# Designing a minibinder against YodB, one change at a time

The target is the HTH-type transcriptional regulator YodB, or possibly one domain of it.

Target sequence: MKRKNCCPIAQALGVLGDKWSLIVLRDVIFGKKRHFNDLLASPEKISTNILSNRLKTLQQESLLCCSVDLENRRSKIYTPTEKAQDLVPVLVELYKWGEKYNDRADTAENPLQE

Starting 65-residue minibinder: SEIERKLRMLEAKMPMLLEMLHELEAEGDNSEETKEMKRRALSMMQATYKMYRRLQKAAEEEENQ

Here is the predicted structure of the unmutated complex.
């Protein structure tokens, strides 16, 4: 997609605007998950195909580094870059916002009683 | 080293705090007590992460001298 002097938020959504990218980053940064199989065990239950594609994209965008596991040379380790770690305040504020407004208790506002 | 020991402690603490948040979320309890526990766990996780970043950079500098 070609950029057109658009808002930096819109530019960031070109990288982060899917459901899974920030969830993967949460698990790498805070969950300290480093291996493919650990990342598959997310509470949101990401599929193998989606995770594989997201890891590739996050590497291409310089948010993750991929290296060889020194204890198991056939396994890969994904670590967050400085660029990814700068997203920590964004993850925290997104959690706060989601917690504040993700209140299902009265989506219909108690239709039988007021 | 002392820095590396502290890093390992912080690395263990962050996933524990994230798991605590997941457990509180899974209970679905909207009490003010539960909301306060979430706020405290999130604040602790953010503070732990900031300290981890500072020590991680210090450890990298020590290794590269």
């Amino acid at each position: 997609m070609k950029r057109k002097n658009c808002c930096p938020i819109a530019q960031a959504l070109g990288v982060l605007g899917d459901k899974w990218s920030l969830i993967v980053l949460r698990d790498v940064i805070f969950g300290k998950k480093r291996h493919f199989n650990d990342l598959l065990a997310s509470p949101e239950k990401i599929s193998t195909n989606i995770l594989s594609n997201r890891l590739k994209t996050l590497q291409q965008e310089s948010l993750l580094c991929c290296s060889v596991d020194l204890e198991n040379r056939r396994s890969k380790i994904y670590t967050p870059t400085e660029k990814a770690q700068d997203l920590v305040p964004v993850l925290v504020e997104l959690y706060k916002w989601g917690e504040k407004y993700n209140d299902r208790a009265d989506t219909a506002e108690n239709p039988l009683q007021e | 080293s002392e820095i590396e020991r502290k890093l390992r402690m912080l690395e263990a603490k962050m996933p524990m705090l994230l798991e605590m948040l997941h457990e509180l979320e899974a209970e679905g309890d909207n009490s003010e007590e539960t909301k306060e526990m979430k706020r405290r766990a999130l604040s602790m996780m953010q503070a732990t992460y900031k300290m981890y970043r500072r020590l991680q950079k210090a450890a990298e500098e020590e290794e590269n001298q």

Every structure and every outcome below comes from computation, with shifts in binding judged by how a structure prediction model rates the interface and not by any laboratory measurement.

## The target's Y95, Q85 and F30

Q: Trial 1 takes the starting design as the parent sequence and makes one change, E25L, in the binder's helix 1. What happens when this acidic residue becomes a greasy one?

A: The modelled interaction gets far weaker, and the parent sequence stays as it is. In the parent, E25 hydrogen-bonds to the target's Y95 and rests against its ring. With L25, the model no longer settles on a placement it trusts, so there are no new contacts to read. A likely reason is that leucine has no polar group with which to replace the hydrogen bond.

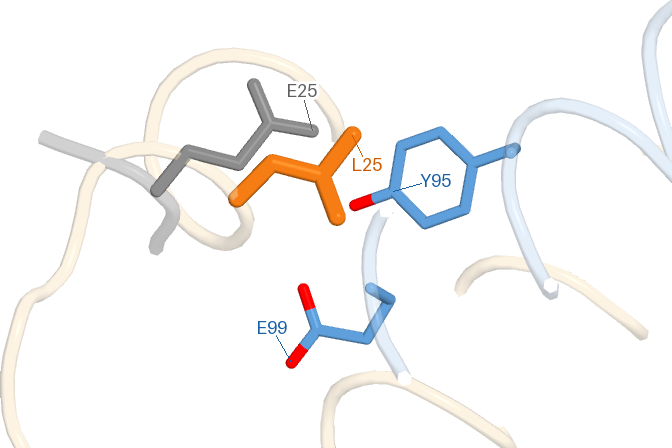
Close-up of the change E25L, laid onto the parent pose, with the old side chain in gray, the new one in orange and target residues Y95 and E99 in blue. Each close-up shows one of several predicted models, with close polar atoms joined by dashes; the text goes by what most predictions agree on, which may be fewer bonds.

Q: Trial 2 moves to helix 2 with R53N, which swaps a long, positively charged side chain for a short, neutral one. Can asparagine do arginine's job here?

A: The modelled interaction gets weaker, so R53 stays. The arginine forms a salt bridge with the target's E82 and both hydrogen-bonds to and lies against Q85. N53 only grazes Q85, and the link to E82 is gone. Asparagine carries no charge to pair with an acidic residue, which probably accounts for much of the loss.

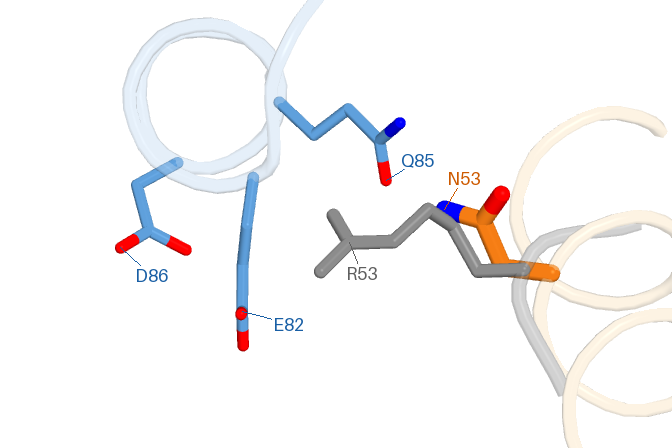
Close-up of the change R53N beside target residues E82, Q85 and D86.

Q: Trial 3 tests L18F, in helix 1. L18 sits against the target's R26 and F30. Would an aromatic ring make more of that spot?

A: The modelled interaction gets weaker, and the parent sequence keeps its leucine. Oddly, F18 holds on to both R26 and F30 and adds a contact with G31, so the contact list alone doesn't explain the result. Phenylalanine is bulkier than leucine, and it may simply fit less comfortably in the same space.

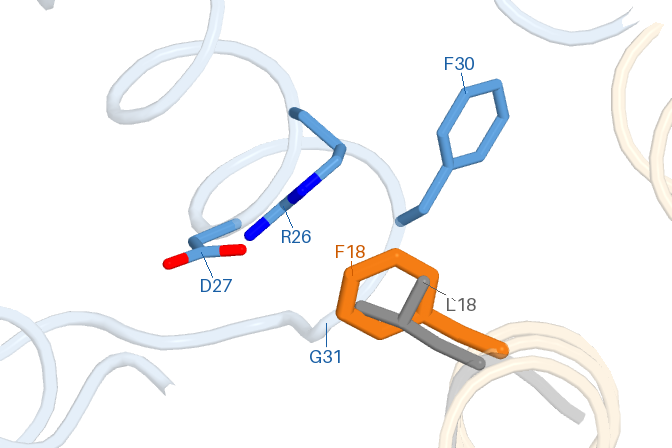
Close-up of the change L18F near target residues R26, D27, F30 and G31.

## Helix 2's outer stretch and the face over F30

Q: Trial 4 makes two changes in helix 2, R39H and Y52W. R39 has no steady contact with the target, and Y52 only brushes the target's K32. Does altering two such peripheral residues matter?

A: It does: the modelled interaction gets stronger, and both changes are carried forward into a new parent sequence. Their own contacts remain light, with H39 touching E99 in passing and W52 reaching K32 and Q85 just as loosely. The clearer gain is elsewhere, where the binder's K57 now forms a salt bridge with the target's E82. That pairing of opposite charges may help, but the trial can't say which change deserves the credit.

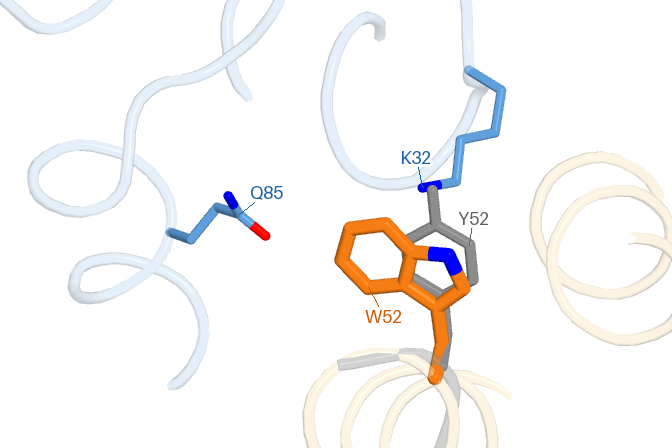
Close-up of the change Y52W near target residues K32 and Q85.

Q: Trial 5 makes the single change M14I in helix 1. In the parent, M14 lies against the target's F30 and K32. What does a shorter, branched side chain do there?

A: The modelled interaction gets stronger, and I14 joins R39H and Y52W in the parent sequence. I14 keeps F30 but gives up K32. Across the interface, Y49 swaps a hydrogen bond to the backbone of Q85 for a contact with that residue's side, while R53 gains a hydrogen bond to the backbone of E82. Isoleucine is still hydrophobic, which suits F30, and its stiffer shape may cost less to hold in place.

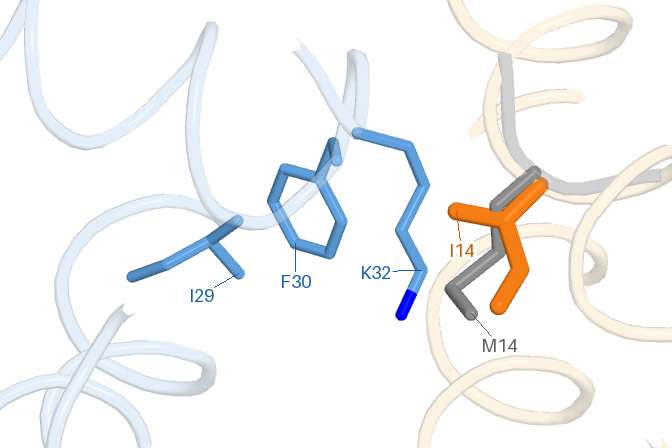
Close-up of the change M14I near target residues I29, F30 and K32.

## The target's E99 and the loop beyond it

Q: Trial 6 tries K35R at the start of helix 2, where K35 just grazes the target's E99. Both side chains are positively charged. Does arginine add anything?

A: The modelled interaction is essentially unchanged, so the parent sequence keeps K35. This is a surprise on paper, because R35 lies against E99, forms a salt bridge with it and hydrogen-bonds to its backbone. Since lysine already brings the same charge to the area, the extra contacts may add little.

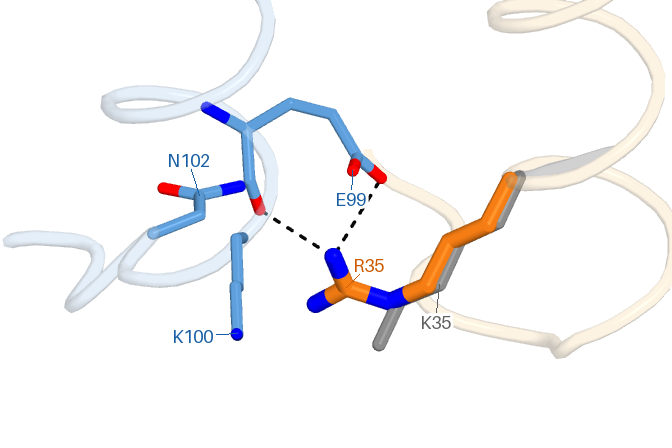
Close-up of the change K35R near target residues E99, K100 and N102.

Q: Trial 7 pairs L21K in helix 1 with K38R in helix 2. L21 rests against the target's Y95, while K38 forms a salt bridge with E99. How does the interface take both?

A: Badly: the modelled interaction gets far weaker, and neither change is kept. The model loses its confident placement altogether. K38R preserves the positive charge, whereas L21K puts a charge where a hydrophobic side chain had been, so L21K looks the more suspect. That is only an inference, as the two were not separated.

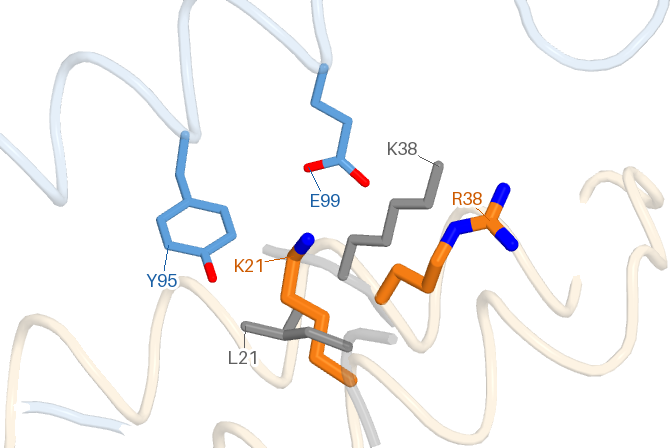
Close-up of the changes K38R and L21K near target residues Y95 and E99.

Q: Trial 8 combines I14P and L21Y in helix 1 with N30H in the loop between the helices. I14 sits against the target's F30, L21 against Y95, and N30 lightly touches A105. Can the three work together?

A: The modelled interaction gets far weaker, again without a pose the model trusts, and the parent sequence stands. Proline tends to disturb helices, which makes I14P a plausible contributor. L21Y also gives up a compact hydrophobic side chain at a main contact. The trial can't divide the blame among the three.

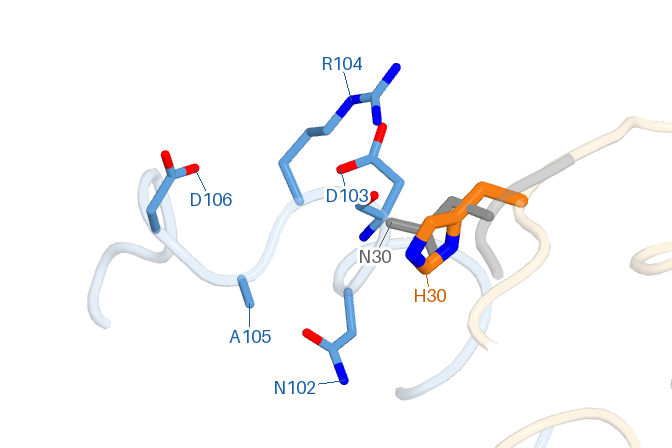
Close-up of the change N30H near target residues N102, D103, R104, A105 and D106.

Q: Trial 9 brings back K35R, now with N30R in the loop. Does a second new arginine, near the target's acidic D103 and D106, change the picture?

A: The modelled interaction stays about the same, and the parent sequence keeps N30 and K35. R30 does form a salt bridge with D103, where N30 had only a light touch on A105. R35 lies against E99 and hydrogen-bonds to its backbone. The charges are well matched, yet the contacts don't show why they bring no net gain; flexible side chains near a loop may be costly to pin down.

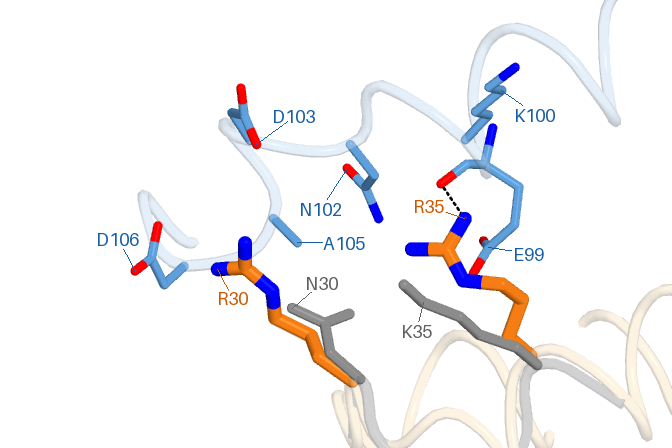
Close-up of the changes N30R and K35R near target residues E99, K100, N102, D103, A105 and D106.

## The target's G31 and its acidic E82 and D86

Q: Trial 10 changes P15R in helix 1 and R53L in helix 2. P15 nestles against the target's G31 and K32. R53 now has salt bridges with E82 and D86, hydrogen bonds to the backbones of E82 and Q85, and a contact along Q85. What if one site gains a charge and the other loses one?

A: The modelled interaction gets far weaker, and both changes are dropped. No trusted placement survives. R53L removes the charge that pairs with E82 and D86, while P15R swaps a compact ring for a long side chain. Either could do harm, and the trial doesn't say how much belongs to each.

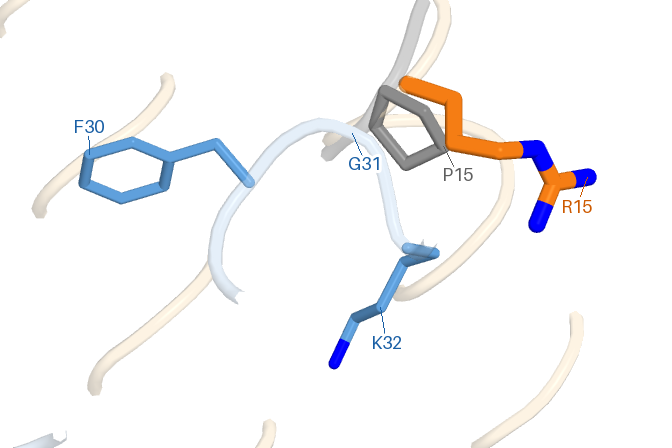
Close-up of the change P15R near target residues F30, G31 and K32.

Q: Trial 11 returns to position 25 with E25D, which keeps the acid but shortens its reach. Is the contact with the target's Y95 still possible?

A: Yes, and the modelled interaction is about the same, so the parent sequence keeps E25. D25 still hydrogen-bonds to Y95 and rests against it. It also lies near E99, another negative charge, which may offset any benefit. Set beside E25L, this suggests that a polar acid matters more here than its exact length.

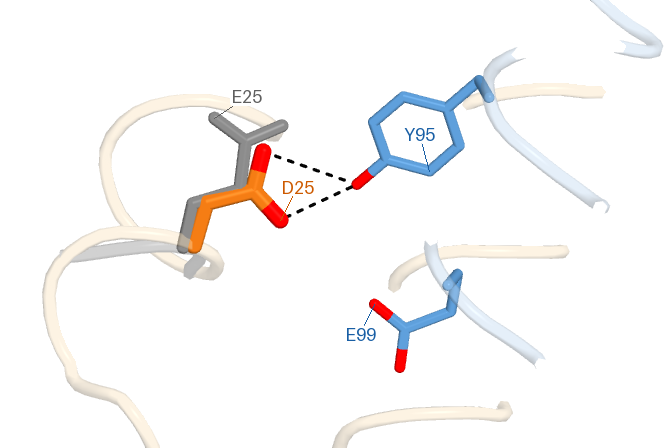
Close-up of the change E25D near target residues Y95 and E99.

Q: Trial 12 makes three changes: L21P in helix 1, and R53M and K57Q in helix 2. In the parent, L21 meets the target's Y95, while R53 and K57 both pair with E82. Can the interface spare them?

A: The modelled interaction gets far weaker, and the parent sequence is retained. The model finds no placement it trusts. R53M and K57Q together strip two positive charges from beside acidic residues, and L21P places a potential helix breaker at a hydrophobic contact. Any of these could contribute, but their shares can't be told apart.

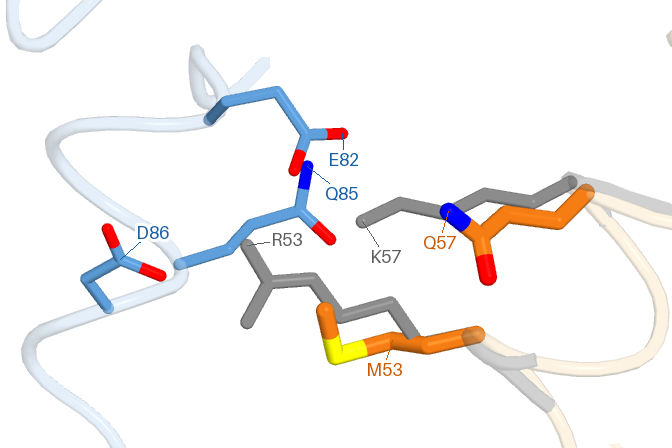
Close-up of the changes R53M and K57Q, laid onto the parent pose, near target residues E82, Q85 and D86.

Q: Trial 13 pairs M45D with R53N, both in helix 2. M45 lies against the target's F30. How does an acid fare there, alongside the asparagine already seen at position 53?

A: The modelled interaction gets far weaker, and M45 and R53 both stay. Again the pose is lost. R53N alone gave a smaller drop, though in the starting design, so M45D may add its own harm: a charged aspartate is a poor match for an aromatic ring. That remains a suspicion, since M45D isn't tested alone.

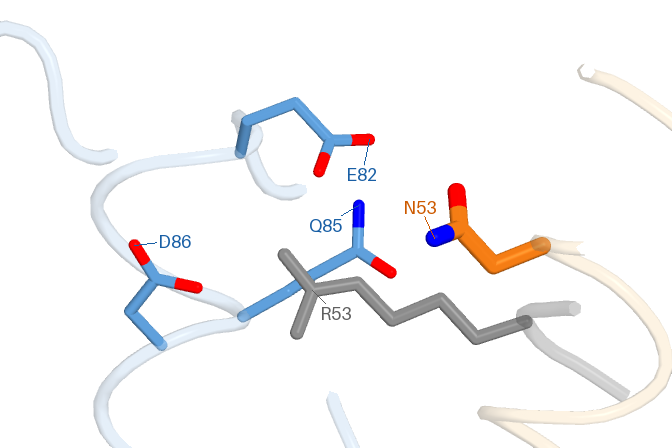
Close-up of the change R53N, laid onto the parent pose, near target residues E82, Q85 and D86.

## From the target's V92 and E99 round to K32

Q: Trial 14 changes G28V in the loop and L42Y in helix 2. G28 lightly touches the target's A105 and D106, while L42 sits against V92, Y95 and K96. Is there room for larger side chains?

A: Apparently not for this pair: the modelled interaction gets far weaker, and the parent sequence is unchanged. With no reliable pose, the evidence is indirect. Tyrosine is larger and more polar than leucine, so it may crowd a snug contact; valine also takes away glycine's freedom in the loop. The two effects can't be separated.

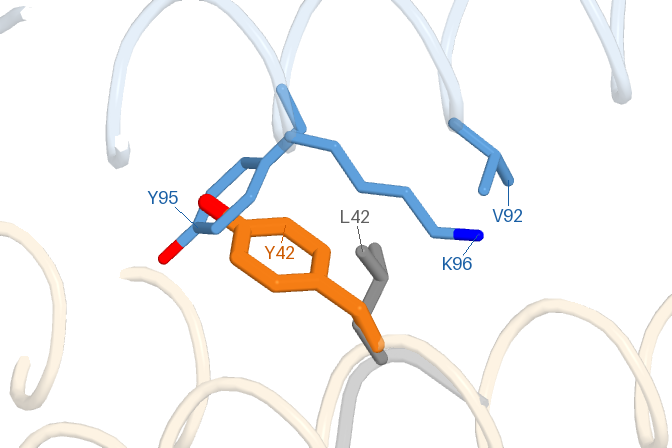
Close-up of the change L42Y, laid onto the parent pose, near target residues V92, Y95 and K96.

Q: Trial 15 tries P15I in helix 1 with K38H in helix 2. P15 meets the target's G31 and K32, and K38 pairs with E99. Are gentler substitutes tolerated?

A: The modelled interaction gets far weaker, and neither change is adopted. The trusted placement disappears once more. Isoleucine is hydrophobic but lacks proline's compact ring, as arginine did in P15R. Histidine is shorter than lysine and often uncharged, so it may pair less well with E99. Which matters more is unknown.

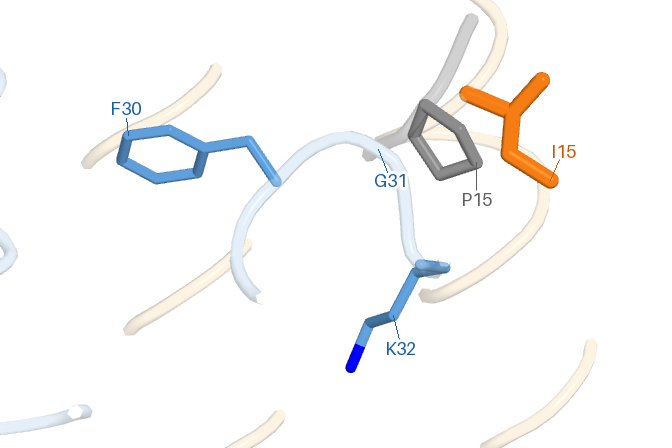
Close-up of the change P15I, laid onto the parent pose, near target residues F30, G31 and K32.

Q: Trial 16 combines E11D and E25D in helix 1 with N30R in the loop. In the parent, E11 grazes the target's K32, E25 hydrogen-bonds to Y95, and N30 brushes A105. What do the three do together?

A: The modelled interaction gets stronger, and all three changes enter the parent sequence. D11 now lies against K32 and forms a salt bridge with it, D25 keeps its contacts with Y95, and R30 forms a salt bridge with D106. Nearby, I14 regains K32 and H22 reaches R26. Opposite charges meeting at two places may explain the gain. E25D alone made no real difference, and N30R made none alongside K35R, but E11D isn't tested by itself, so the credit stays shared.

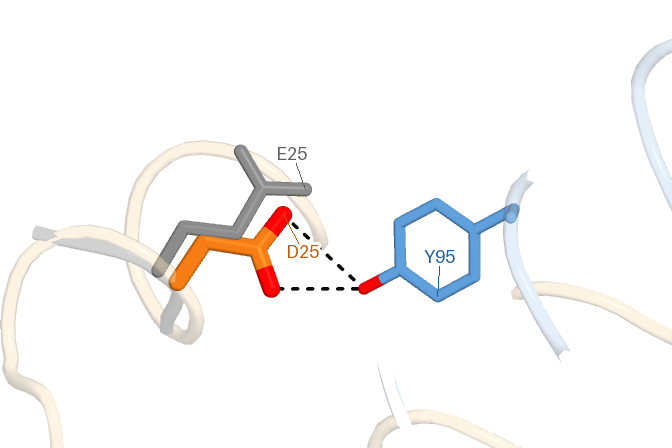
Close-up of the change E25D near target residue Y95.

The series ends here, and this last parent sequence is the overall best. It carries E11D, M14I, E25D, N30R, R39H and Y52W, and its modelled interaction is far stronger than that of the starting design.

Final design: SEIERKLRMLDAKIPMLLEMLHELDAEGDRSEETKEMKHRALSMMQATYKMWRRLQKAAEEEENQ

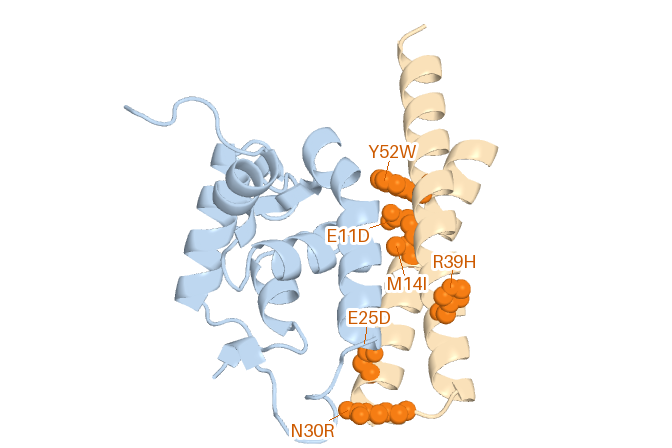
The whole final complex, with the target in pale blue, the binder in pale orange and the side chains that differ from the start shown as orange spheres.

## What this target wants from a binder

The predictions favor a hydrophobic core flanked by well-placed charges. Around the target's F30, they favor leucine at binder position 18, isoleucine at 14 and methionine at 45. Leucines at 21 and 42 suit the area around Y95. Phenylalanine at 18 is modelled as weaker on its own; the other replacements at 21, 42 and 45 fail only in company, so those warnings are less certain. The same doubt applies to keeping proline at 15, beside G31.

The target's acidic E82 and D86 call for a positive charge, and R53 is the clearest case: asparagine weakens the predicted binding by itself, and every neutral substitute tried there does poorly. K57 appears to support it, and K38 seems to suit E99, though neither is tested alone. Near Y95, position 25 needs an acid, either glutamate or aspartate, and not leucine. An aspartate at 11 facing K32 and an arginine at 30 facing the acidic loop belong to the best design, but only as part of a group.

What to avoid, on these predictions, is removing the charge at 53, putting a greasy side chain at 25, or enlarging 18. Nor is a new contact a gain in itself: K35R adds several and leaves the predicted strength where it was.